# Minibinder design against McHr

The target is McHr, from Bacteroidota.

Target sequence: MALFEWEPRYSVHIDEFDEHHQKLLALLRKLHQSMLDGQGKQVVGTILDDLKSYTQYHFGAEEEKMGKLGYPKVTEHKNQHKVLIDQLDELIKDYKADKREITTDTYRFLNNWLTKHIMSADKQYTAFFKDKGM

Starting binder sequence: SDEEEMEELMEELEEVMESSGPEEAELLMLFFMVFLFFLEMVGDDEEVSIELDGMSDEEAEEKFENYREFRRQQMREMREMLREYRNR

The predicted pose of the binder on its target:
């Protein structure tokens, strides 16, 4: 089975966002293949730069749509986007500079981030309906 | 459950990282972080889509469930990829 392949059922029903997600998936596949092929830091680093740049581009589009909706948490999302991009930038710089071994603090950071952002799907759903006056 | 899928994925990542050299382990962690950022991004975009369409509560629930299924599938595929890495 091919990893990170787009399927129509993955649509969020916003054509622009679907297009961005497909591009990000393609960049993820490219990064994965470069790791399998043992490509050097320059090649991998370029792919990582492209992933960061395209992520930032998508965040801009998302923020624009949130602004048009009058989405009450747009400032909070912009702040989260900035934190995420800064973290990604630091990880890429450290990778390119051969600065680090992975540490217990790195694992702790990842686990806390996952718990806050991904494993709280029911909380996101509930918060969304509270914002609509439910 | 999503929590079980994520726990199994984190365990597999940890096993692969322990068997990898320092540079490969750093790249795997970075790749994993980018993957998780992508999953979060899709969930946020699903929420934006629901708001734009003004859909019923039932339609919104179906779309959130579709996102959760997508996320579970991607986590399973990532876990399989990590398992293949470990076996190299």
């Amino acid at each position: 089975m091919a990893l990170f392949e787009w399927e129509p059922r993955y649509s969020v029903h916003i054509d622009e966002f679907d297009e961005h997600h497909q591009k990000l998936l393609a960049l993820l596949r490219k990064l994965h293949q470069s790791m399998l092929d043992g490509q050097g830091k320059q090649v991998v680093g370029t792919i990582l730069d492209d992933l960061k740049s395209y992520t930032q581009y998508h965040f801009g589009a998302e923020e624009e749509k949130m602004g048009k909706l009058g989405y009450p948490k747009v400032t909070e999302h912009k702040n989260q986007h900035k934190v995420l991009i800064d973290q990604l930038d630091e990880l890429i710089k450290d990778y390119k500079a051969d600065k680090r071994e992975i540490t217990t603090d790195t694992y702790r950071f990842l686990n806390n981030w996952l718990t806050k952002h991904i494993m709280s799907a029911d909380k996101q759903y509930t918060a969304f309906f509270k914002d609509k006056g439910m | 459950s999503d929590e079980e899928e994520m726990e199994e994925l984190m365990e597999e990542l940890e096993e692969v990282m322990e068997s990898s050299g320092p540079e490969e382990a750093e790249l795997l962690m970075l790749f994993f972080m980018v993957f998780l950022f992508f999953l979060e991004m899709v969930g946020d975009d699903e929420e934006v889509s629901i708001e734009l369409d003004g859909m019923s509560d039932e339609e919104a629930e179906e779309k959130f469930e579709n996102y959760r299924e997508f996320r579970r599938q991607q986590m399973r595929e990532m876990r399989e990829m990590l398992r293949e890495y470990r076996n190299r």

All structures and changes in binding described here are computational predictions, and none has been checked by experiment.

## 1. Binder position 47

Aspartate in place of Glu47 scores about level with the starting design, which remains the baseline. The glutamate hydrogen-bonds to target Tyr71 and rests against that ring and Phe128. The shorter aspartate gives these up and meets target Tyr125 instead, and binder Glu51 loses its salt bridge to target Lys132. Neither polar link appears essential.

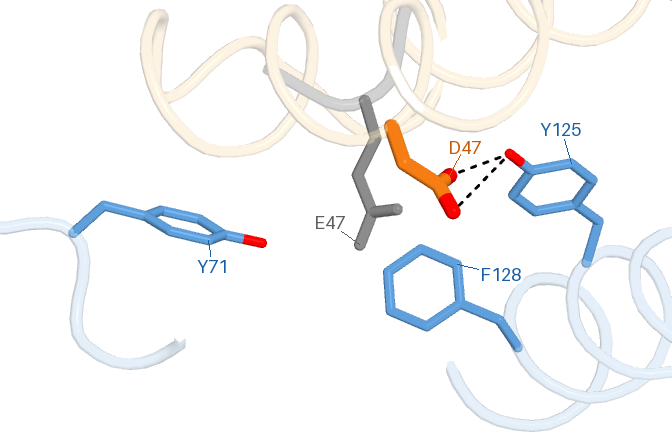
Aspartate in place of Glu47 near target Tyr71, Tyr125 and Phe128, with the old side chain gray, the new one orange and target residues blue. Each close-up shows one of several predicted models, with close polar atoms joined by dashes; only those that persist from model to model count as bonds in the text.

## 2. Binder positions 45 and 81

Tyrosine in place of Asp45, together with histidine in place of Met81, is predicted to impair binding severely. Asp45, on the binder's second helix, hydrogen-bonds to target His21 and His58. The tyrosine still touches both but bonds to neither, while His81 keeps the methionine's contacts with target Leu3 and His32. Swapping a small hydrogen-bond acceptor for a bulky ring is the likelier cause, though neither mutation is tested alone.

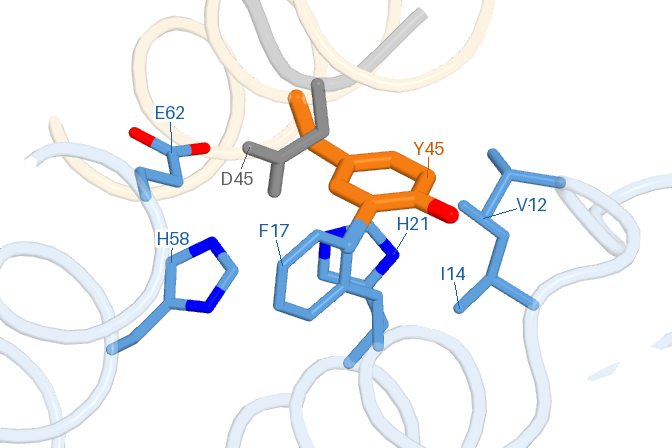
Tyrosine in place of Asp45, with target Val12, Phe17, His21, His58 and Glu62.

## 3. Binder position 10

With glutamate in place of Met10, predicted binding is essentially unchanged, and the baseline stays. This residue on the first helix trades hydrophobic contact with target Leu114 for a hydrogen bond to neighboring Thr115. The position seems to accept either kind of chemistry.

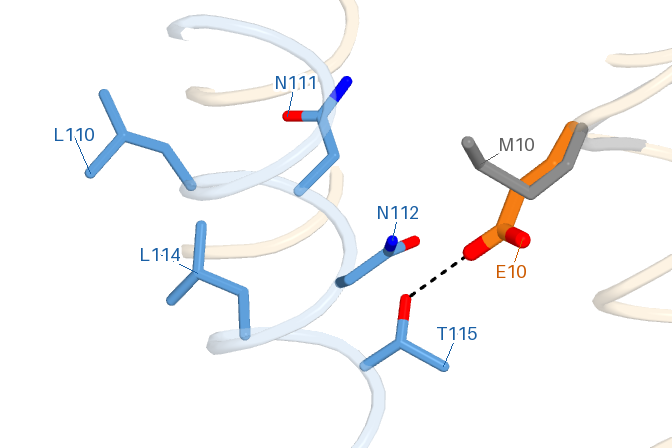
Glutamate in place of Met10, with target Leu114, Thr115 and nearby residues.

## 4. Binder position 49

Asparagine in place of Ser49 makes no clear difference to the score and is not kept. Both side chains are small and polar, and both residues hydrogen-bond to the backbone of target Val12 while lying against Ile14. Preserving that link to the target loop probably explains the tie.

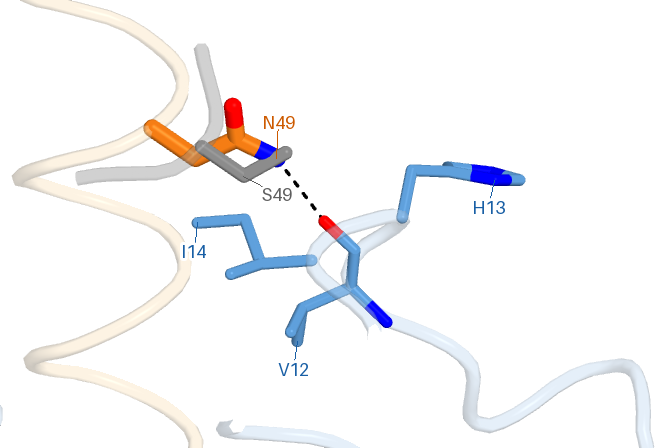
Asparagine in place of Ser49, beside target Val12, His13 and Ile14.

## 5. Binder positions 31 and 37

The variant with tryptophan in place of Phe31 and glycine in place of Phe37 is far inferior by the score. Phe31 sits among target Phe4, Leu28, Leu31, His32 and Met35, and the larger tryptophan loses Phe4 and Leu28. Phe37 lies against target Leu84 and Trp113, whereas glycine only grazes Leu84. The binder also shifts on the target. An oversized ring, an emptied hydrophobic site or the flexibility of glycine in a helix could each contribute.

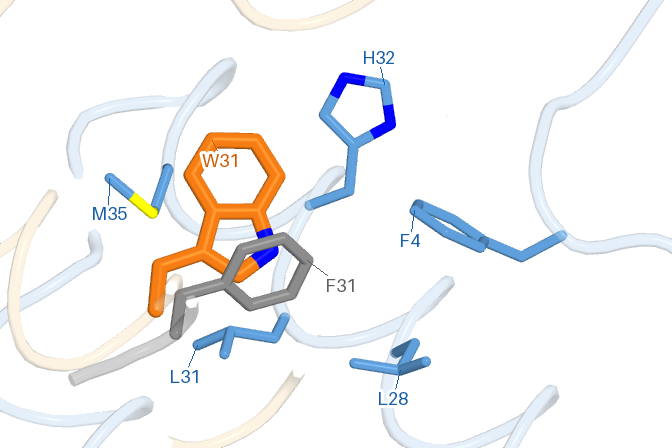
Tryptophan in place of Phe31, with target Phe4, Leu28, Leu31, His32 and Met35.

## 6. Binder positions 31 and 52

Histidine in place of Phe31, combined with phenylalanine in place of Leu52, is predicted to impair binding greatly. No reliable bound arrangement emerges, so the new contacts are unknown. Histidine brings polarity to a largely hydrophobic site, and phenylalanine adds bulk where Leu52 meets target Ile14 and Leu69. Both Phe31 replacements fare badly, which suggests that this residue matters, but each comes with a second mutation.

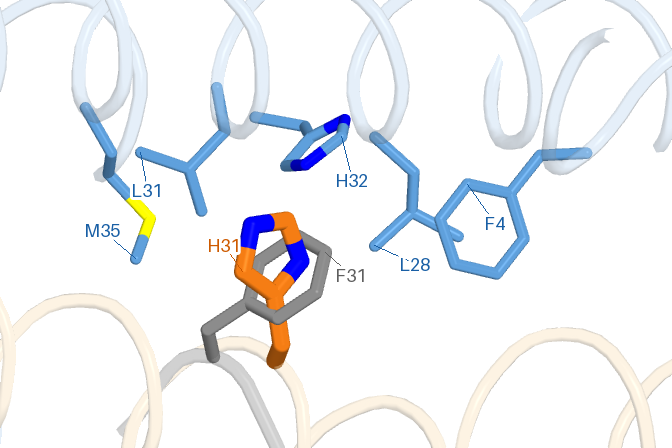
Histidine in place of Phe31, overlaid on the baseline pose near target Phe4, Leu28, Leu31, His32 and Met35.

## 7. Binder position 14

Aspartate in place of Glu14 leaves the score roughly where it was, and the baseline stands. The glutamate has no persistent partner on the target, while the aspartate hydrogen-bonds to target Tyr107. An exposed hydrogen bond competes with water, which may be why this one brings no evident gain.

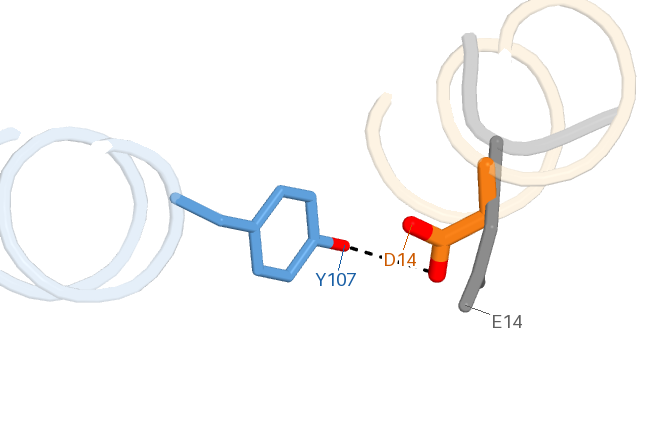
Aspartate in place of Glu14, beside target Tyr107.

## 8. Binder position 71

Alanine in place of Arg71 is predicted to impair binding. The arginine reaches from the third helix to lie against target Ile118 and hydrogen-bond to its backbone. Alanine is too short for either role, and the hydrogen bond from binder Glu40 to target His117 also disappears. The long side chain probably helps secure this stretch of the target, and it is retained.

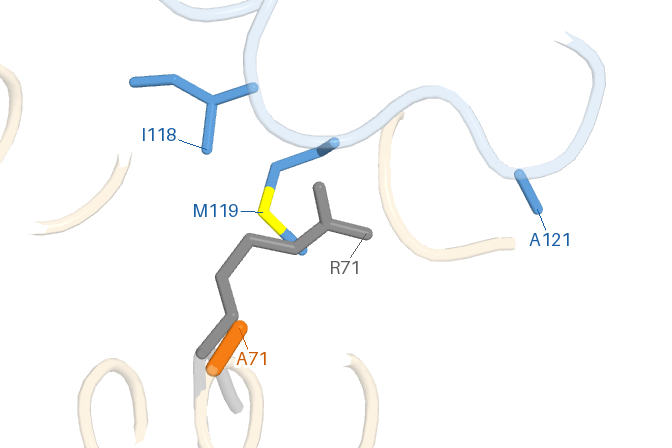
Alanine in place of Arg71, with target Ile118, Met119 and Ala121.

## 9. Binder positions 38 and 39

Proline in place of Phe38 and isoleucine in place of Leu39 give a variant that is greatly inferior by the score. Its placement on the target is too uncertain to interpret. In the baseline, Phe38 covers target His21, Leu24, Leu25 and Leu28, while Leu39 only brushes target Ile118. Proline is the stronger suspect because it removes that coverage and breaks the backbone hydrogen bonding of the main binding helix, although the pair cannot be separated.

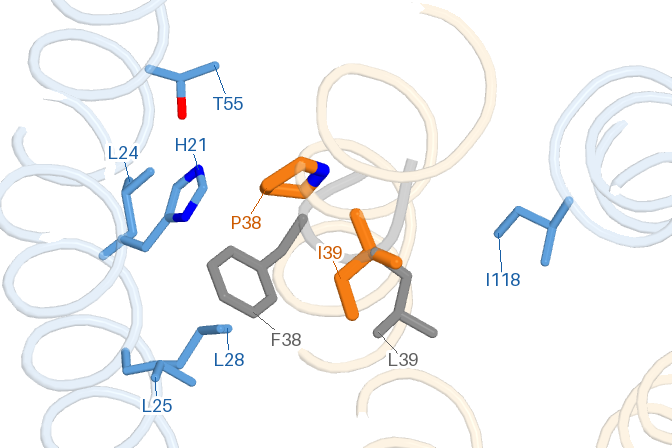
Proline in place of Phe38 and isoleucine in place of Leu39, overlaid on the baseline pose near target His21, Leu24, Leu25, Leu28 and Ile118.

## 10. Binder positions 26 and 48

Aspartate in place of Glu26, with isoleucine in place of Val48, is predicted to improve binding, and this variant becomes the baseline. Glu26 leans on target Tyr95 and hydrogen-bonds to its backbone, whereas Asp26 forms a salt bridge with target Arg100. Ile48 keeps the valine's contacts with target Phe17 and Met66 and extends to Glu62. Charge pairing near one end of the helix and fuller packing near the other are both plausible gains, so the credit is shared.

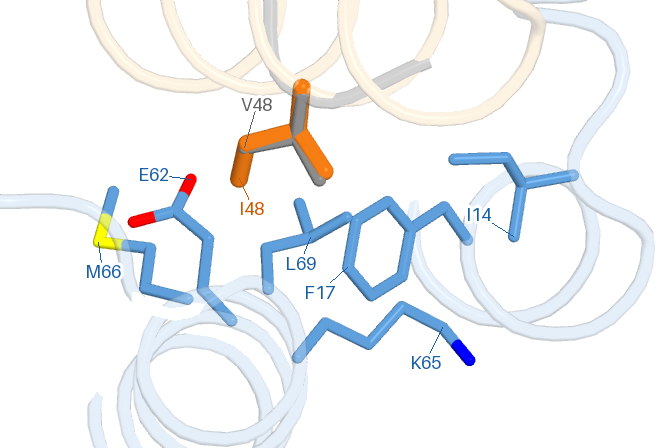
Isoleucine in place of Val48, with target Phe17, Glu62, Met66 and their neighbors.

## 11. Binder positions 22 and 52

Predicted binding is heavily impaired by phenylalanine in place of Pro22 together with isoleucine in place of Leu52. Pro22 touches target Arg100, but the phenylalanine finds no lasting partner. Ile52 leaves target Ile14 and Leu69 for Phe128 as the binder moves, and the salt bridge from binder Asp26 to target Arg100 is lost. Proline may set the start of the helix, and leucine may fit its site better than a beta-branched residue. Either change could cause the displacement.

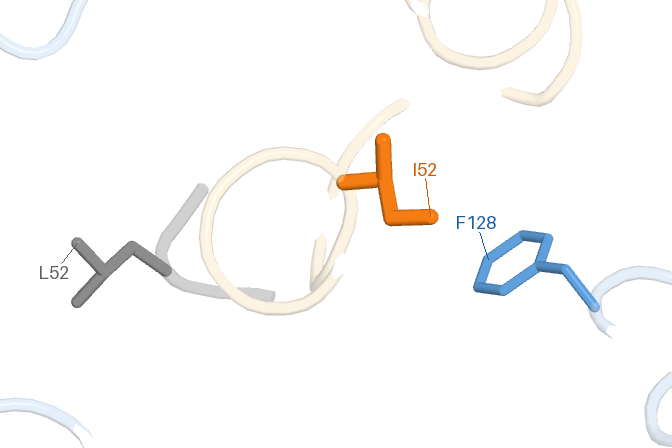
Isoleucine in place of Leu52 near target Phe128, with the earlier binder overlaid on the variant's pose.

## 12. Binder position 51

Glutamine in place of Glu51 is about even with the baseline by the score and is not adopted. The glutamate now only skims target Leu69 and Tyr71, and the glutamine settles against Leu69. With the salt bridge to target Lys132 already absent from this baseline, the negative charge seems to have little to do.

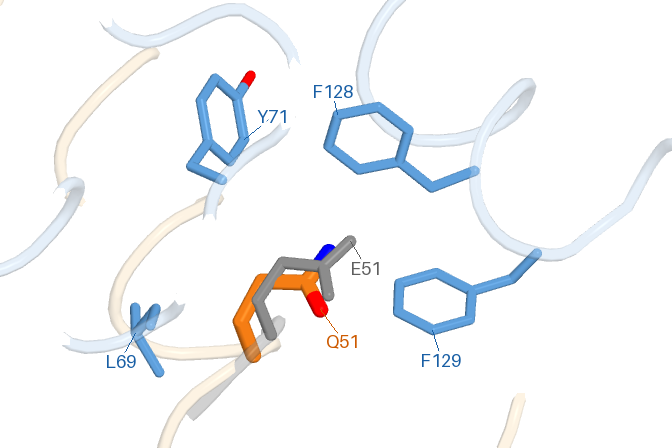
Glutamine in place of Glu51, with target Leu69, Tyr71, Phe128 and Phe129.

## 13. Binder position 33

Leucine in place of Met33 is superior by the score and is carried forward into the new baseline. The methionine contacts target Leu91 and Leu110, while the leucine keeps only Leu110. Elsewhere, binder Glu40 gains contact with target Leu114, and binder Glu77 and Glu80 with target Phe4 and Leu3. The local contacts do not explain the gain. Leucine's lower flexibility may suit this hydrophobic site and help the helices seat together.

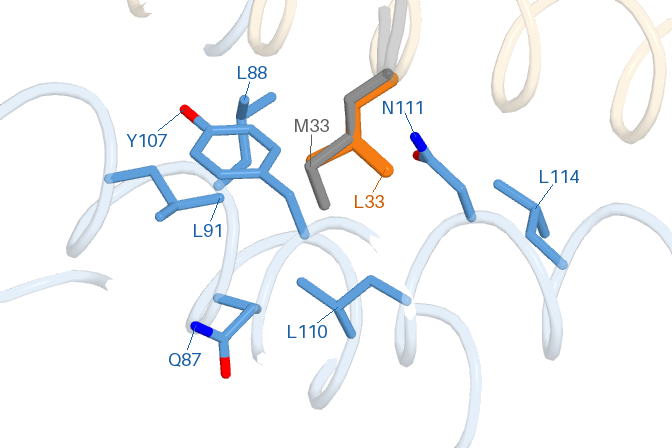
Leucine in place of Met33, with target Leu88, Leu91, Tyr107, Leu110 and Leu114.

## 14. Binder positions 55 and 77

Leucine in place of Met55, paired with isoleucine in place of Glu77, is inferior by the score. Neither residue at loop position 55 stays in contact with the target. Glu77 lies against target Leu3 and Phe4 and hydrogen-bonds to the Phe4 backbone, while isoleucine retains only Leu3. Losing that polar link is the more direct explanation, but an effect of Leu55 on the binder's fold remains possible.

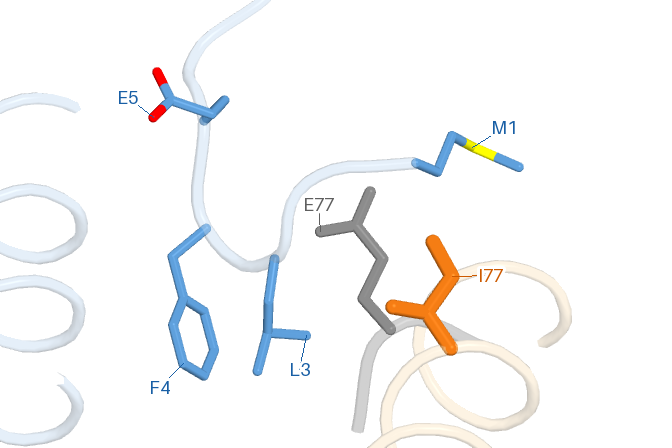
Isoleucine in place of Glu77, beside target Met1, Leu3, Phe4 and Glu5.

## 15. Binder position 30

Glutamate in place of Leu30 is predicted to impair binding drastically. The leucine nestles among target Leu48, Leu91 and Tyr95, and without it the model finds no dependable way to dock the binder. Burying a carboxylate in such nonpolar surroundings would cost its hydration with little in return. Because the mutation is made alone, it gives direct evidence of this position's importance in the model.

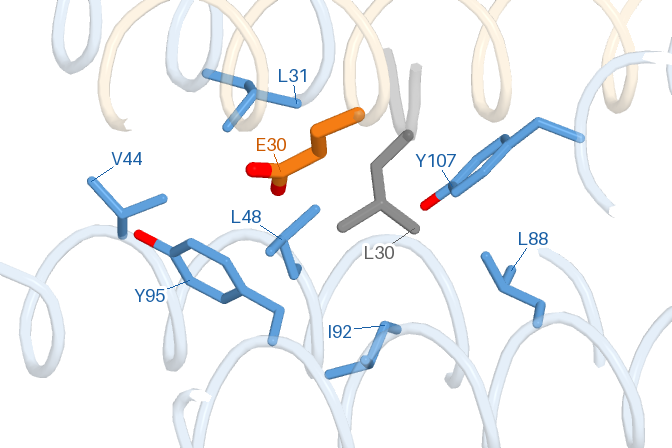
Glutamate in place of Leu30, overlaid on the baseline pose near target Leu31, Val44, Leu48, Ile92 and Tyr95.

## 16. Binder position 38

The score hardly moves with methionine in place of Phe38, so the baseline keeps phenylalanine. Methionine holds on to target Leu24 and Leu25 but loses His21, while binder Phe37 picks up target Leu51 and Thr55. Read alongside the proline variant, this suggests a need for a hydrophobic, helix-compatible residue, which does not have to be aromatic.

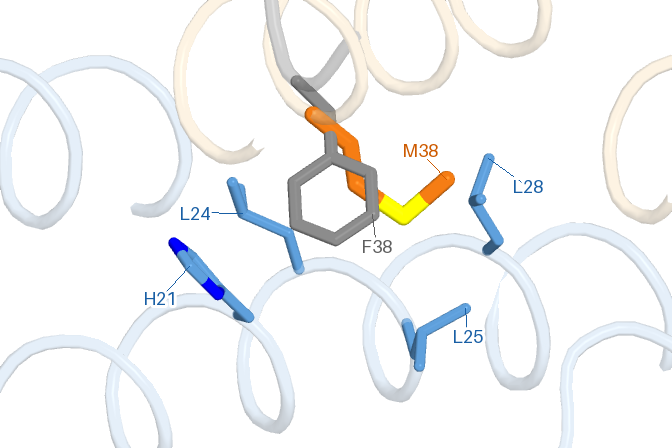
Methionine in place of Phe38, with target His21, Leu24, Leu25 and Leu28.

## 17. Binder position 27

A variant with methionine in place of Leu27 is inferior by the score and is set aside. The leucine spans target Met35, Val44 and Tyr95, whereas methionine reaches only Met35. Binder Glu84 also loses its hydrogen bond to target His32. Hydrophobicity alone seems insufficient here, and leucine's branched end probably fills the site better.

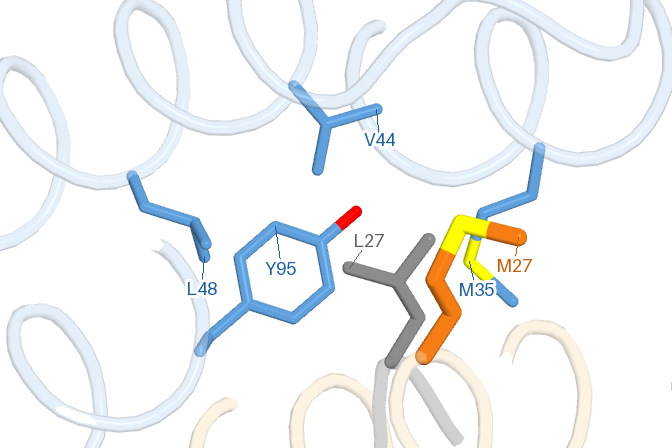
Methionine in place of Leu27, with target Met35, Val44, Leu48 and Tyr95.

## 18. Binder positions 37 and 47

Methionine in place of Phe37 and glycine in place of Glu47 together leave predicted binding about the same, and neither is kept. Met37 preserves contact with target Leu84, Leu88 and Leu114 and adds Phe59. Unlike the earlier glycine at position 37, it still supplies hydrophobic bulk. Gly47 gives up the hydrogen bond to target Tyr71, which also seemed dispensable in the aspartate variant, although opposing effects could cancel in this pair.

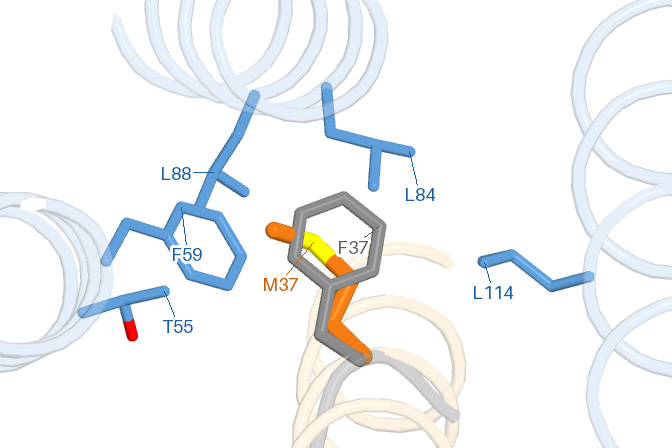
Methionine in place of Phe37, with target Thr55, Phe59, Leu84, Leu88 and Leu114.

## The resulting design and what McHr favors

The best design is the variant from section 13, with aspartate in place of Glu26, leucine in place of Met33 and isoleucine in place of Val48. It is superior to the starting design by the score, and its interface is modelled with confidence.

Final binder sequence: SDEEEMEELMEELEEVMESSGPEEADLLMLFFLVFLFFLEMVGDDEEISIELDGMSDEEAEEKFENYREFRRQQMREMREMLREYRNR

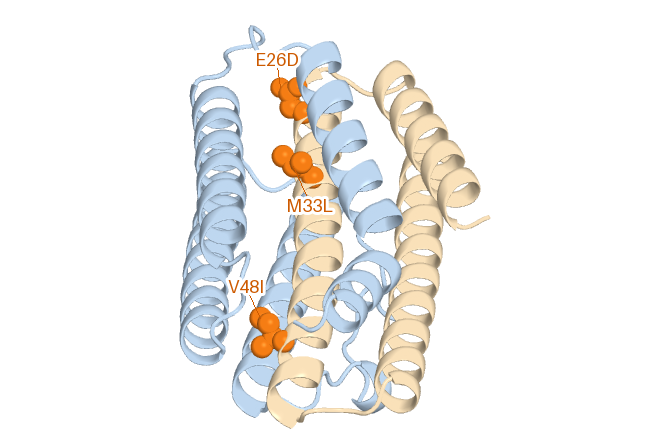
The whole final complex, with the target pale blue, the binder pale orange and side chains that differ from the start as orange spheres.

The predictions favor a continuous second helix that lays hydrophobic side chains along the target's helices. Binder Leu27 and Leu30 engage the patch around target Val44, Leu48, Leu91 and Tyr95, and Leu33 meets target Leu110. Leucine is preferred to methionine at 27 and 33, and strongly to glutamate at 30. Binder positions 37 and 38 appear to need hydrophobic bulk, from either phenylalanine or methionine. Phe31 and Leu52 are best retained, although the evidence comes only from paired mutations.

The same caveat applies to Asp26 and Ile48, which are favored together. The Asp26 salt bridge does not persist in the final model, while Ile48 still packs against target Phe17, Glu62 and Met66.

Among the binder's polar residues, the predictions support a long Arg71 reaching target Ile118, now also salt-bridged to Asp122. More tentatively, they support Asp45 bonded to target His21 and His58, and Glu77 bonded to the target Phe4 backbone. Binder positions 10, 14, 47, 49 and 51 tolerate the replacements tried without a clear gain. The changes to avoid are a charge in the hydrophobic patch and, probably, proline or glycine at the main helix's core positions or a bulky ring at 45.